# Designing an antibody Fv against a bacterial cytidine deaminase

Target, a bacterial cytidine deaminase: MTRPPEPPSPGPGAPGAAPDSLEARAVAAQRRSYAPYSKFRVGAAVRMSGEVFEGANIENASYGLTVCAERTALFAAVNSGAHRLEAIAVCTDASPPSSPCGACRQVLLEFAPDPAAVTVTAVNPRGERRSWTLAELIPDGFSGRELP

Starting Fv, numbered sequentially along each chain: VH: QVQLVQSGGEVKKPGASVKVSCKASGYTLDFGFTSWVRQAPGQGLEWMGWIEHDNGITNYEQKFQGRVTMTTDTSTGTAYMELRSLTSDDTAVYYCARDLYYDYYDDDDDDVEVWGQGTTVTVSS VL: DIQLTQSPDSLAVSLGERATINCKSSQSLSHYYYPNAALAWYQQKPGQPPKLLIYWASTRASGVPDRFSGSGSGTDFTLTISSLQAEDVAVYYCQQSVRAPETFGGGTKVDIK

A model of the two together, with the target as the first chain:
């Protein structure tokens, strides 16, 4: 019932703060966003098969053709031979931080045989964060598990 | 705190051009967007366009296509807006605005957007 | 292009009372990714640049007092000042950022009654 607490702001002067953390990678990836129509910038980082891959959204004037950051990161991972999603972080300018969209959740699920073991973290540049498992973000349990 | 400092006001004759600068004070951030908005005396806000700093991609309001050029100098964190073929209808205060992006791990509780002080351009016949 | 119509054009409210400003869009402002609409509210005082108050329809910008709130979705949006203060005398604008050109509403002047 209780909503996840808002993440604490990072302390000032935290030198050596985990710059290679998945969240830090997602924040860095946001800079590479192509969003000339909405200015909505998203960065993502996935850990897949033990490696980290980054992505940023690629907007199209026809928004149905836009590729979200989560998918661009996932595509890079799959193209490199990594197929098992272990964790994902996404960075948006939203407050509170925005979870992945429904289409992106479905694409991530394809690579998550145990969605309850996959951590999904949303952050924003203000230092707010929220976390879920992938399983928590798919409340109706789509039929991906019908393909054992 | 981050401030955007714009170049000083200008008086121009019809047919001339004006180039307004917008520099982030004490800030070297070279990504994100700079938007340009103008306000004629006693009027509302009018969006002119934006430029993305890292790649130079622009999006201009149609009425300014062909007359406006937005550029950036990423080494100094300065954005420029040049408006050509001025008429008296171009008399306005010109504002720049930028999204602020801060280091997630060295974050103060700062604004997500900042505006320049405005540059008054007067076009007199 | 997306047209934004603000109402009322001007509003006089007693100190400490609620002020309500409406913004109506000619098209839906639903964002393809973010569940909230891509609509912002700005405050402008004479001789000053606009100041961002609300973005994504309901998210308050840093440092903005909590008496300011935004609501709405689709085509109908509202800025509410729950208890008007003297420093809130200004012109207020809505702006959409769903699609360029990023149009502004015509503005609403708020004064003390």
């Amino acid at each position: 019932m209780t909503r996840p607490p808002e993440p604490p702001s990072p302390g000032p002067g935290a030198p050596g703060a985990a710059p290679d953390s998945l969240e830090a990678r997602a924040v860095a990836a946001q800079r590479r966003s192509y969003a000339p129509y909405s200015k909505f910038r998203v960065g993502a980082a996935v850990r897949m098969s033990g490696e980290v891959f980054e992505g940023a959204n690629i907007e199209n004037a026809s928004y149905g053709l836009t590729v979200c950051a989560e998918r661009t990161a996932l595509f890079a991972a799959v193209n490199s031979g990594a197929h098992r999603l272990e964790a994902i972080a996404v960075c948006t300018d939203a407050s509170p931080p925005s979870s992945p969209c429904g289409a992106c959740r479905q694409v991530l699920l394809e690579f998550a045989p145990d969605p309850a073991a996959v951590t999904v973290t949303a952050v924003n540049p203000r230092g707010e964060r929220r976390s879920w498992t992938l399983a928590e973000l798919i409340p109706d349990g789509f039929s991906g598990r019908e393909l054992p | 705190q981050v401030q955007l400092v714009q170049s000083g006001g200008e008086v121009k004759k019809p047919g001339a051009s004006v180039k307004v600068s917008c520099k982030a004070s004490g800030y070297t951030l070279d990504f994100g967007f700079t938007s340009w908005v103008r306000q004629a005396p006693g009027q509302g806000l009018e969006w002119m366009g934006w430029i993305e700093h890292d790649n130079g991609i622009t999006n201009y309001e149609q009425k300014f296509q062909g007359r406006v050029t937005m550029t950036t100098d990423t080494s100094t964190g300065t954005a420029y807006m040049e408006l050509r073929s001025l008429t008296s209808d171009d008399t306005a205060v010109y504002y720049c605005a930028r999204d602020l992006y801060y280091d997630y791990y060295d974050d103060d509780d700062d604004d997500v957007e900042v505006w320049g002080q405005g540059t008054t351009v007067t076009v007199s016949s | 292009d997306i047209q934004l119509t603000q109402s009322p054009d001007s509003l006089a409210v007693s100190l400490g009372e609620r002020a309500t400003i409406n913004c109506k869009s000619s098209q839906s402002l639903s964002h393809y990714y973010y569940p909230n609409a891509a609509l912002a509210w700005y405050q402008q005082k004479p001789g000053q640049p606009p100041k961002l108050l609300i973005y994504w329809a309901s998210t308050r910008a840093s440092g903005v007092p909590d008496r300011f709130s935004g609501s709405g979705s689709g085509t109908d949006f509202t800025l509410t000042i729950s208890s008007l203060q003297a420093e809130d005398v200004a012109v207020y604008y809505c702006q959409q950022s769903v699609r360029a050109p990023e149009t502004f509403g015509g503005g609403t002047k708020v004064d003390i009654k």

All structures and binding outcomes here are computed predictions, with no experimental measurements behind them.

## Design 1

Light-chain H31N + Y32W + T59S made predicted binding weaker. Positions 31 and 32 lie in CDR-L1, and position 59 in CDR-L2. Neither the starting Fv nor this variant could be placed reliably on the target, so contacts could not explain the difference. The starting Fv remained the parent sequence.

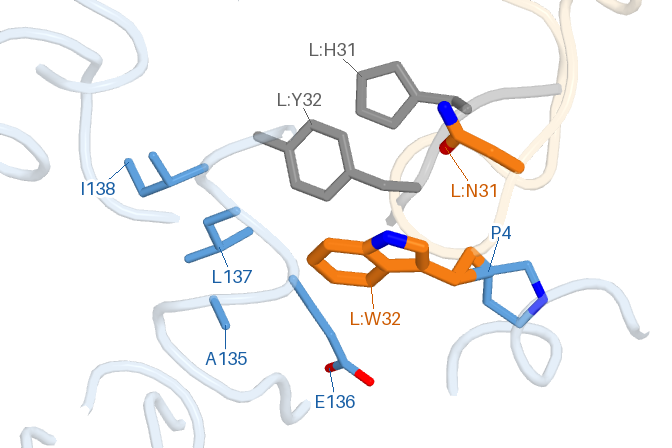
Light-chain H31N + Y32W near target Pro4, Glu136 and Ile138, with the old binder overlaid on the new pose, old side chains gray, new ones orange and target residues blue. Here and below, any dashes link polar atoms that lie close in one sampled model; only those that persist from model to model count as bonds in the text.

## Design 2

After heavy-chain E52D and light-chain H31N + P35G, the binder was predicted to bind far more tightly. A well-defined pose emerged. Heavy-chain Asp52, in CDR-H2, formed a salt bridge with target Arg41, and light-chain Asn31 rested against target Phe40. Light-chain Gly35 made no lasting contact.

The shorter aspartate may have positioned its charge better than glutamate, while glycine may have freed CDR-L1 from proline's backbone restraint. No single mutation could take the credit. All three were carried forward as the new parent sequence.

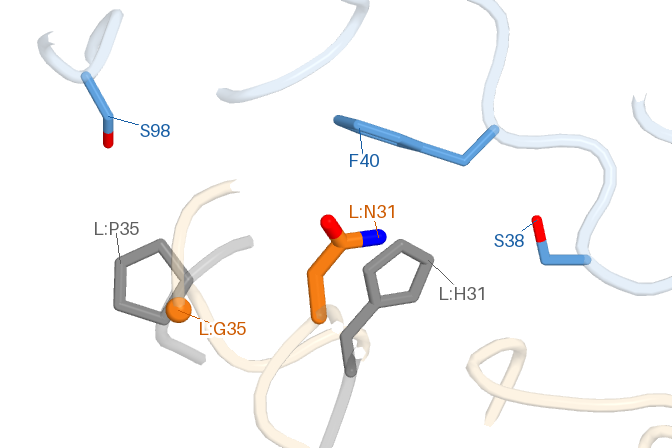
Light-chain H31N + P35G with target Ser38, Phe40 and Ser98.

## Design 3

Incorporating heavy-chain L29I and light-chain Y32W + T59S reduced predicted affinity. Light-chain Tyr32 had hydrogen-bonded to target Asn57 and Glu59 while lying against Glu59, Tyr63 and Thr66. Tryptophan kept only the Tyr63 contact, suggesting that a larger ring without a hydroxyl suited this partly polar site poorly.

Light-chain Ser59 still touched target Ser95 and bonded to its backbone, but lost the side-chain hydrogen bond. In CDR-H1, Ile29 gave up leucine's faint contact with target Arg31. Elsewhere, heavy-chain Asp103 lost its salt bridge to that arginine. The mutations were discarded.

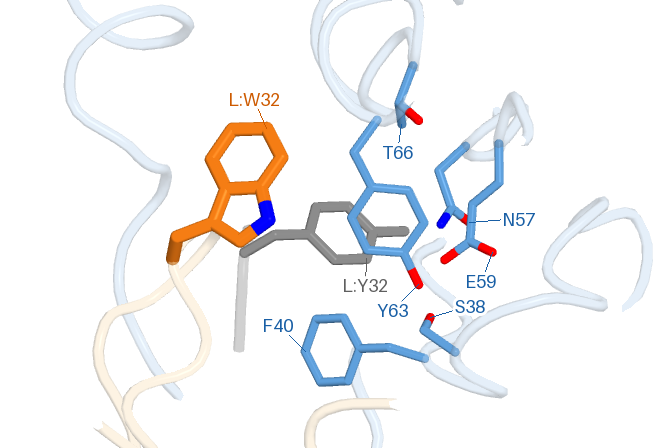
Light-chain Y32W with target Asn57, Glu59, Tyr63 and Thr66.

## Design 4

Edited by heavy-chain N59W + Y105F and light-chain Y55E, the binder was expected to bind about as strongly as the parent sequence. Heavy-chain Trp59, in CDR-H2, preserved the hydrogen bond to the target Pro36 backbone and added contact with Tyr37. In the light-chain framework, Glu55 replaced tyrosine's hydrogen bond and packing at target Arg126 with a salt bridge.

The pose shifted, and residue 105 of CDR-H3 moved from target Val27, Asn124, Pro125 and Arg126 to Pro10, Ala17 and Ala24. The heavy-chain Asp103 salt bridge was lost, as were hydrogen bonds from light-chain Thr59 and Val98. Gains and losses apparently balanced, and the parent sequence was retained.

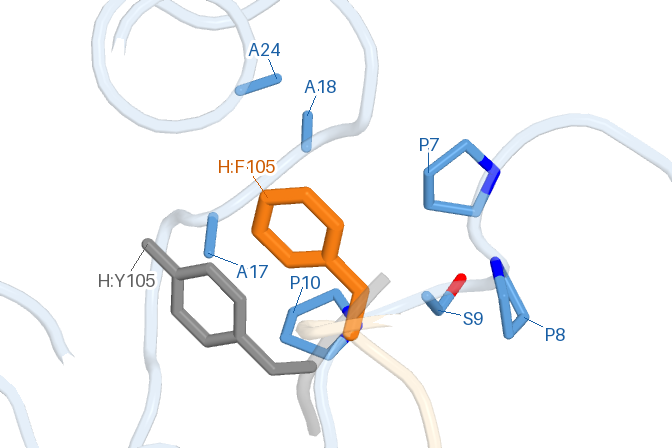
Heavy-chain Y105F with target Pro10, Ala17 and Ala24.

## Design 5

The binder bearing heavy-chain D52Y + D54L + D110K greatly underperformed the parent sequence in the predictions. It had no reliable pose. Asp52 had paired with target Arg41, while Asp54 in CDR-H2 and Asp110 in CDR-H3 had grazed target Arg31 and Arg126, respectively. Removing these acids and adding a lysine probably spoiled the charge match with an arginine-rich surface. None of the mutations was kept.

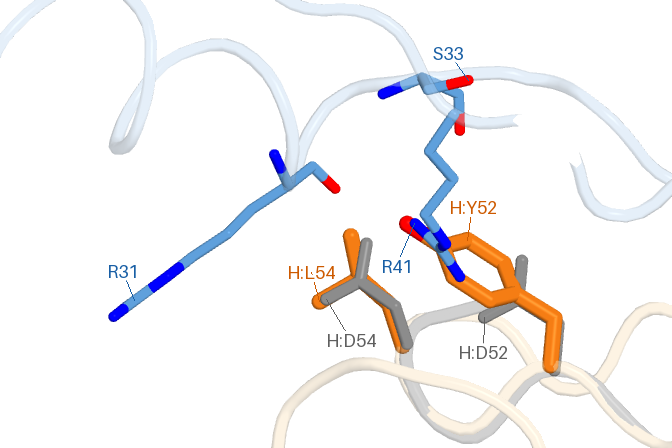
Heavy-chain D52Y + D54L, overlaid on the parent pose, with target Arg31, Ser33 and Arg41.

## Design 6

Heavy-chain Y105D and light-chain S30L + Y32F weakened modelled binding. Heavy-chain Asp105 lost tyrosine's contacts with target Val27 and Asn124 through Arg126, plausibly because a small charged group could not cover the same surface. Light-chain Phe32 still lay against target Tyr63 and Thr66 but, lacking a hydroxyl, no longer bonded to Asn57 or Glu59.

Light-chain position 30 had no stable contact before or after. The pose also moved, separating heavy-chain Tyr101 from target Asp93. The parent sequence stayed unchanged.

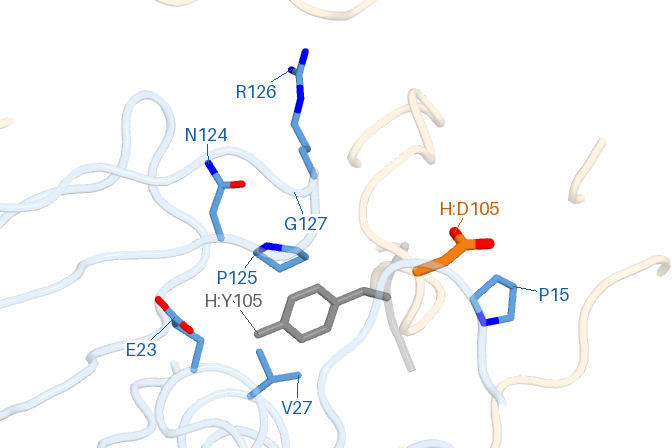
Heavy-chain Y105D with target Val27, Asn124, Pro125 and Arg126.

## Design 7

After heavy-chain L29I + N59D + Y104D, the binder was predicted to bind much more loosely. No dependable pose remained. In the parent sequence, Leu29 had brushed target Arg31, Asn59 had bonded to the target Pro36 backbone, and Tyr104 in CDR-H3 had leaned on target Pro8.

Aspartate cannot donate a side-chain hydrogen bond as asparagine and tryptophan can, and it is a poor partner for a proline ring. Either mismatch could have contributed, and the design was dropped.

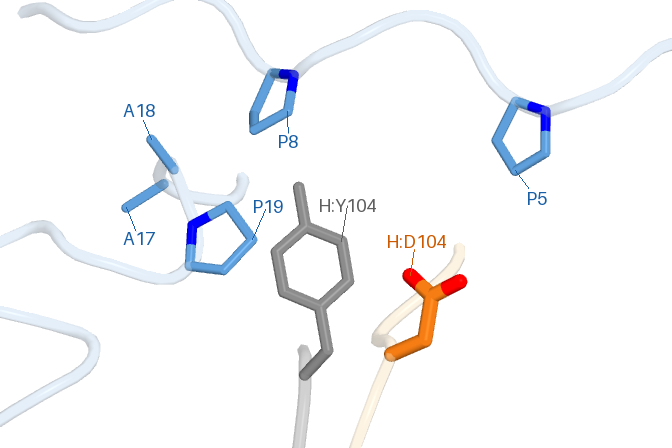
Heavy-chain Y104D, overlaid on the parent pose, with target Pro8, Ala17 and Pro19.

## Design 8

Incorporating heavy-chain Y104I and light-chain Y34M + N36Q left predicted affinity essentially unaltered. In a shifted pose, heavy-chain Ile104 met target Pro125 instead of Pro8. Light-chain Met34, in CDR-L1, kept tyrosine's contacts with target Phe40 and Ser98, exchanging Thr92, Ser99 and Pro100 for Ala94. Light-chain Gln36 lost the hydrogen bond to target Ser98 and only skimmed Ala94 and Pro96.

Nonpolar side chains thus seemed adequate substitutes for these tyrosines. The heavy-chain Asp103 salt bridge again disappeared without a net penalty, suggesting it was dispensable. The parent sequence was retained.

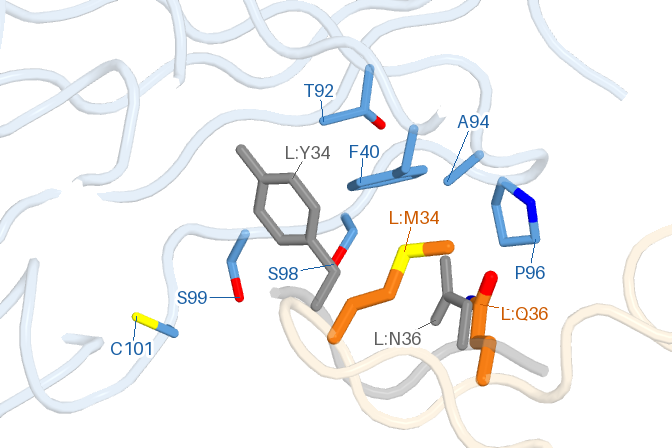
Light-chain Y34M + N36Q with target Phe40, Ala94, Pro96 and Ser98.

## Design 9

When edited by heavy-chain D52N + Y104N and light-chain Y55R, the binder was expected to bind far less strongly. Its placement became uncertain. Heavy-chain Asn52 lacked the charge that had paired with target Arg41, and Asn104 was a polar replacement for the ring beside target Pro8. Light-chain Arg55 put a positive charge where tyrosine or glutamate had engaged target Arg126, so repulsion was also plausible. These effects could not be separated, and none of the mutations was kept.

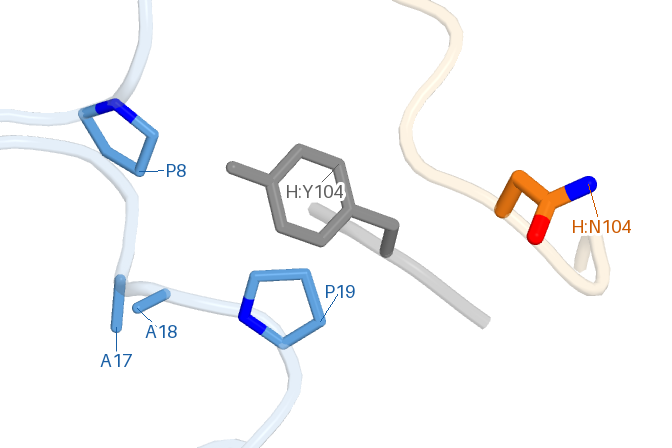
Heavy-chain Y104N, overlaid on the parent pose, with target Pro8, Ala17 and Ala18.

## Design 10

The binder bearing heavy-chain L29I + H53D + I57V outperformed the parent sequence in predicted binding. In CDR-H2, Val57 retained isoleucine's contact with target Tyr34 and added Pro36. Asp53 lightly touched target Arg41, whereas histidine had made no persistent contact. Ile29 again lost the faint contact with target Arg31.

The larger change was indirect. As the pose shifted, heavy-chain Asp30 and Asp54 both formed salt bridges with target Arg31. These may have outweighed lost contacts, including that of heavy-chain Trp50 with target Tyr37. This design became the parent sequence, carrying L29I, a mutation also present in two weaker designs.

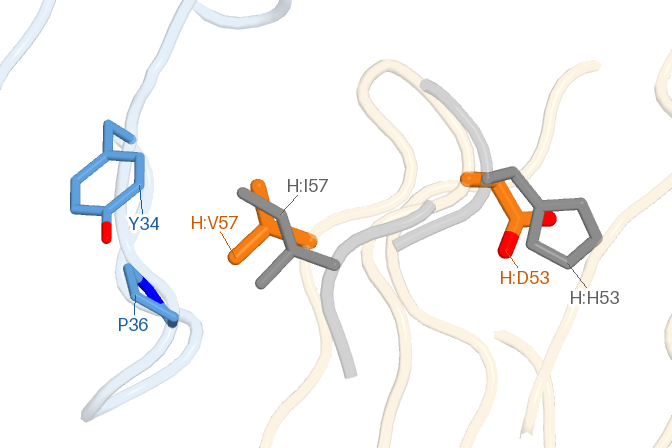
Heavy-chain H53D + I57V with target Tyr34 and Pro36.

## Design 11

Heavy-chain D52E and light-chain N31H + Y32W made predicted binding far weaker. The model no longer gave a trustworthy pose. The first two mutations restored starting residues at positions that had engaged target Arg41 and Phe40. The third removed the tyrosine bonded to target Glu59. Glutamate preserved the charge at heavy-chain position 52, so any harm there would more likely reflect its length. The parent sequence was retained.

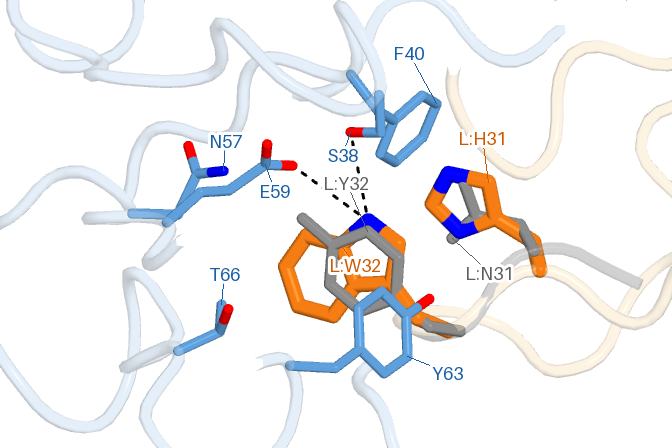
Light-chain N31H + Y32W with target Phe40, Glu59, Tyr63 and Thr66.

## Design 12

After heavy-chain D52E + Y105D and light-chain N36G, the binder was expected to bind much more loosely. Again, no convincing pose was found. Heavy-chain Tyr105 had been lying against target Glu6, where aspartate could be repelled. Light-chain Gly36 removed the side chain that had bonded to target Ser98 and the Pro96 backbone. Lengthening heavy-chain Asp52, the partner of target Arg41, was once more a possible cause, though never tested alone. The design was discarded.

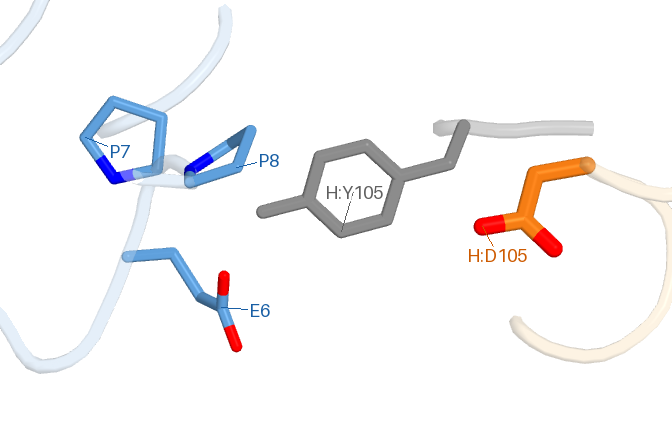
Heavy-chain Y105D, overlaid on the parent pose, with target Glu6, Pro7 and Pro8.

## Design 13

Incorporating heavy-chain D30T + N55T and light-chain Y32F sharply reduced predicted affinity. Heavy-chain Thr30 lost aspartate's packing and salt bridge with target Arg31, and Thr55 lost a glancing contact with target Ser33. Light-chain Phe32 touched only target Tyr63, giving up Thr66 and the hydrogen bond to Glu59.

Neighbouring light-chain Tyr33 also traded target Phe40, Val42 and Glu70 for Thr66. Weakening polar anchors on both chains together may explain the size of the decline. The parent sequence stayed unchanged.

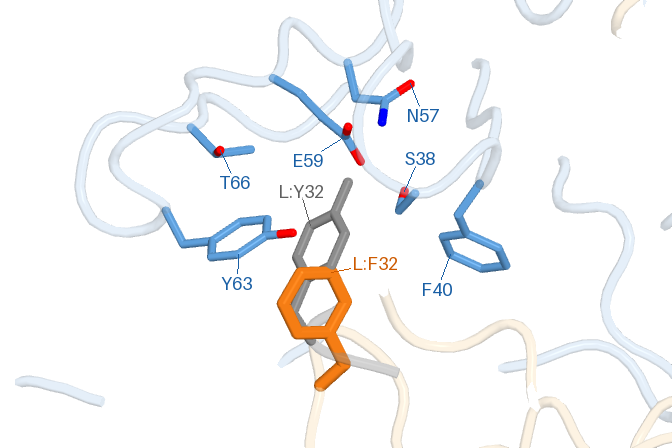
Light-chain Y32F with target Phe40, Glu59, Tyr63 and Thr66.

## Design 14

Edited by light-chain N31S + Y34K + V98T, the binder was predicted to bind more strongly. Lys34 exchanged tyrosine's broad packing around target Phe40 and Pro100 for contact with Cys101 and a backbone hydrogen bond to Ser98. Ser31 left target Phe40 and only brushed Tyr63, while light-chain Tyr32 gained contact with Phe40. In CDR-L3, Thr98 kept valine's backbone hydrogen bond to target Tyr63, and Ala100 gained contact with target Tyr37.

The light-chain loops may have settled into a better fit, but the contacts did not clearly explain the gain. Heavy-chain Asp52 even lost its salt bridge to target Arg41, and light-chain Asn36 its bond to target Ser98. All three mutations were kept.

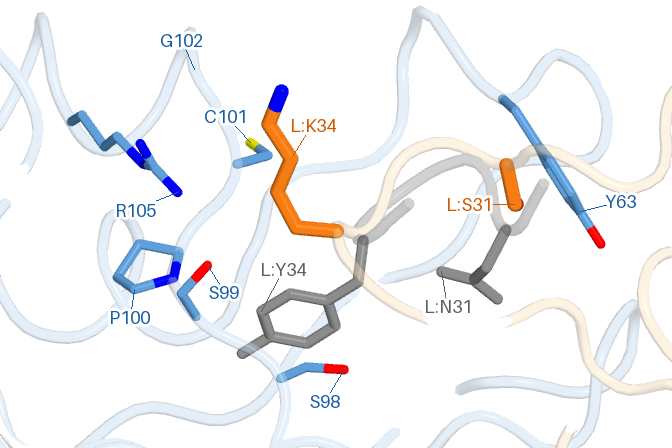
Light-chain N31S + Y34K with target Tyr63, Ser98, Pro100 and Cys101.

## What the target wants from a binder

Design 14 was the best overall, with a confidently modelled interface and far stronger predicted binding than the starting Fv. It carried heavy-chain L29I + E52D + H53D + I57V and light-chain H31S + Y34K + P35G + V98T.

Final sequence: VH: QVQLVQSGGEVKKPGASVKVSCKASGYTIDFGFTSWVRQAPGQGLEWMGWIDDDNGVTNYEQKFQGRVTMTTDTSTGTAYMELRSLTSDDTAVYYCARDLYYDYYDDDDDDVEVWGQGTTVTVSS VL: DIQLTQSPDSLAVSLGERATINCKSSQSLSSYYKGNAALAWYQQKPGQPPKLLIYWASTRASGVPDRFSGSGSGTDFTLTISSLQAEDVAVYYCQQSTRAPETFGGGTKVDIK

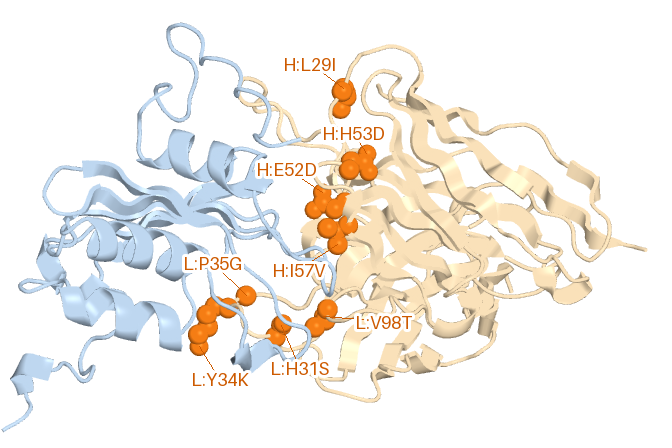
The final complex, with the target pale blue, the binder pale orange and side chains differing from the start shown as orange spheres.

The predictions favored acids facing the target's basic residues. Heavy-chain Asp30 and Asp54 paired with target Arg31, while heavy-chain Asp99 and light-chain Glu102 paired with target Lys39. Every design replacing heavy-chain Asp52 lost its pose, although that residue's salt bridge was absent from the final model.

They also favored aromatic side chains that could both pack and hydrogen-bond: light-chain Tyr32 at target Asn57 and Glu59, light-chain Trp56 at target Asp93 through Ser95, heavy-chain Trp50 at target Pro36, and heavy-chain Tyr101 at target Arg41. Hydrogen-bond donors suited heavy-chain position 59, facing the target Pro36 backbone, and light-chain position 59, where threonine engaged target Ser95. Heavy-chain positions 104 and 105 appeared to prefer aromatic or nonpolar groups, whereas light-chain position 34 accommodated tyrosine, methionine or lysine.

Since mutations always came in groups, the cautions remain inferences. The predictions argued against replacing light-chain Tyr32 or heavy-chain Asp52, putting small polar residues at heavy-chain positions 104 and 105, and removing acids or adding positive charge opposite the target's arginines.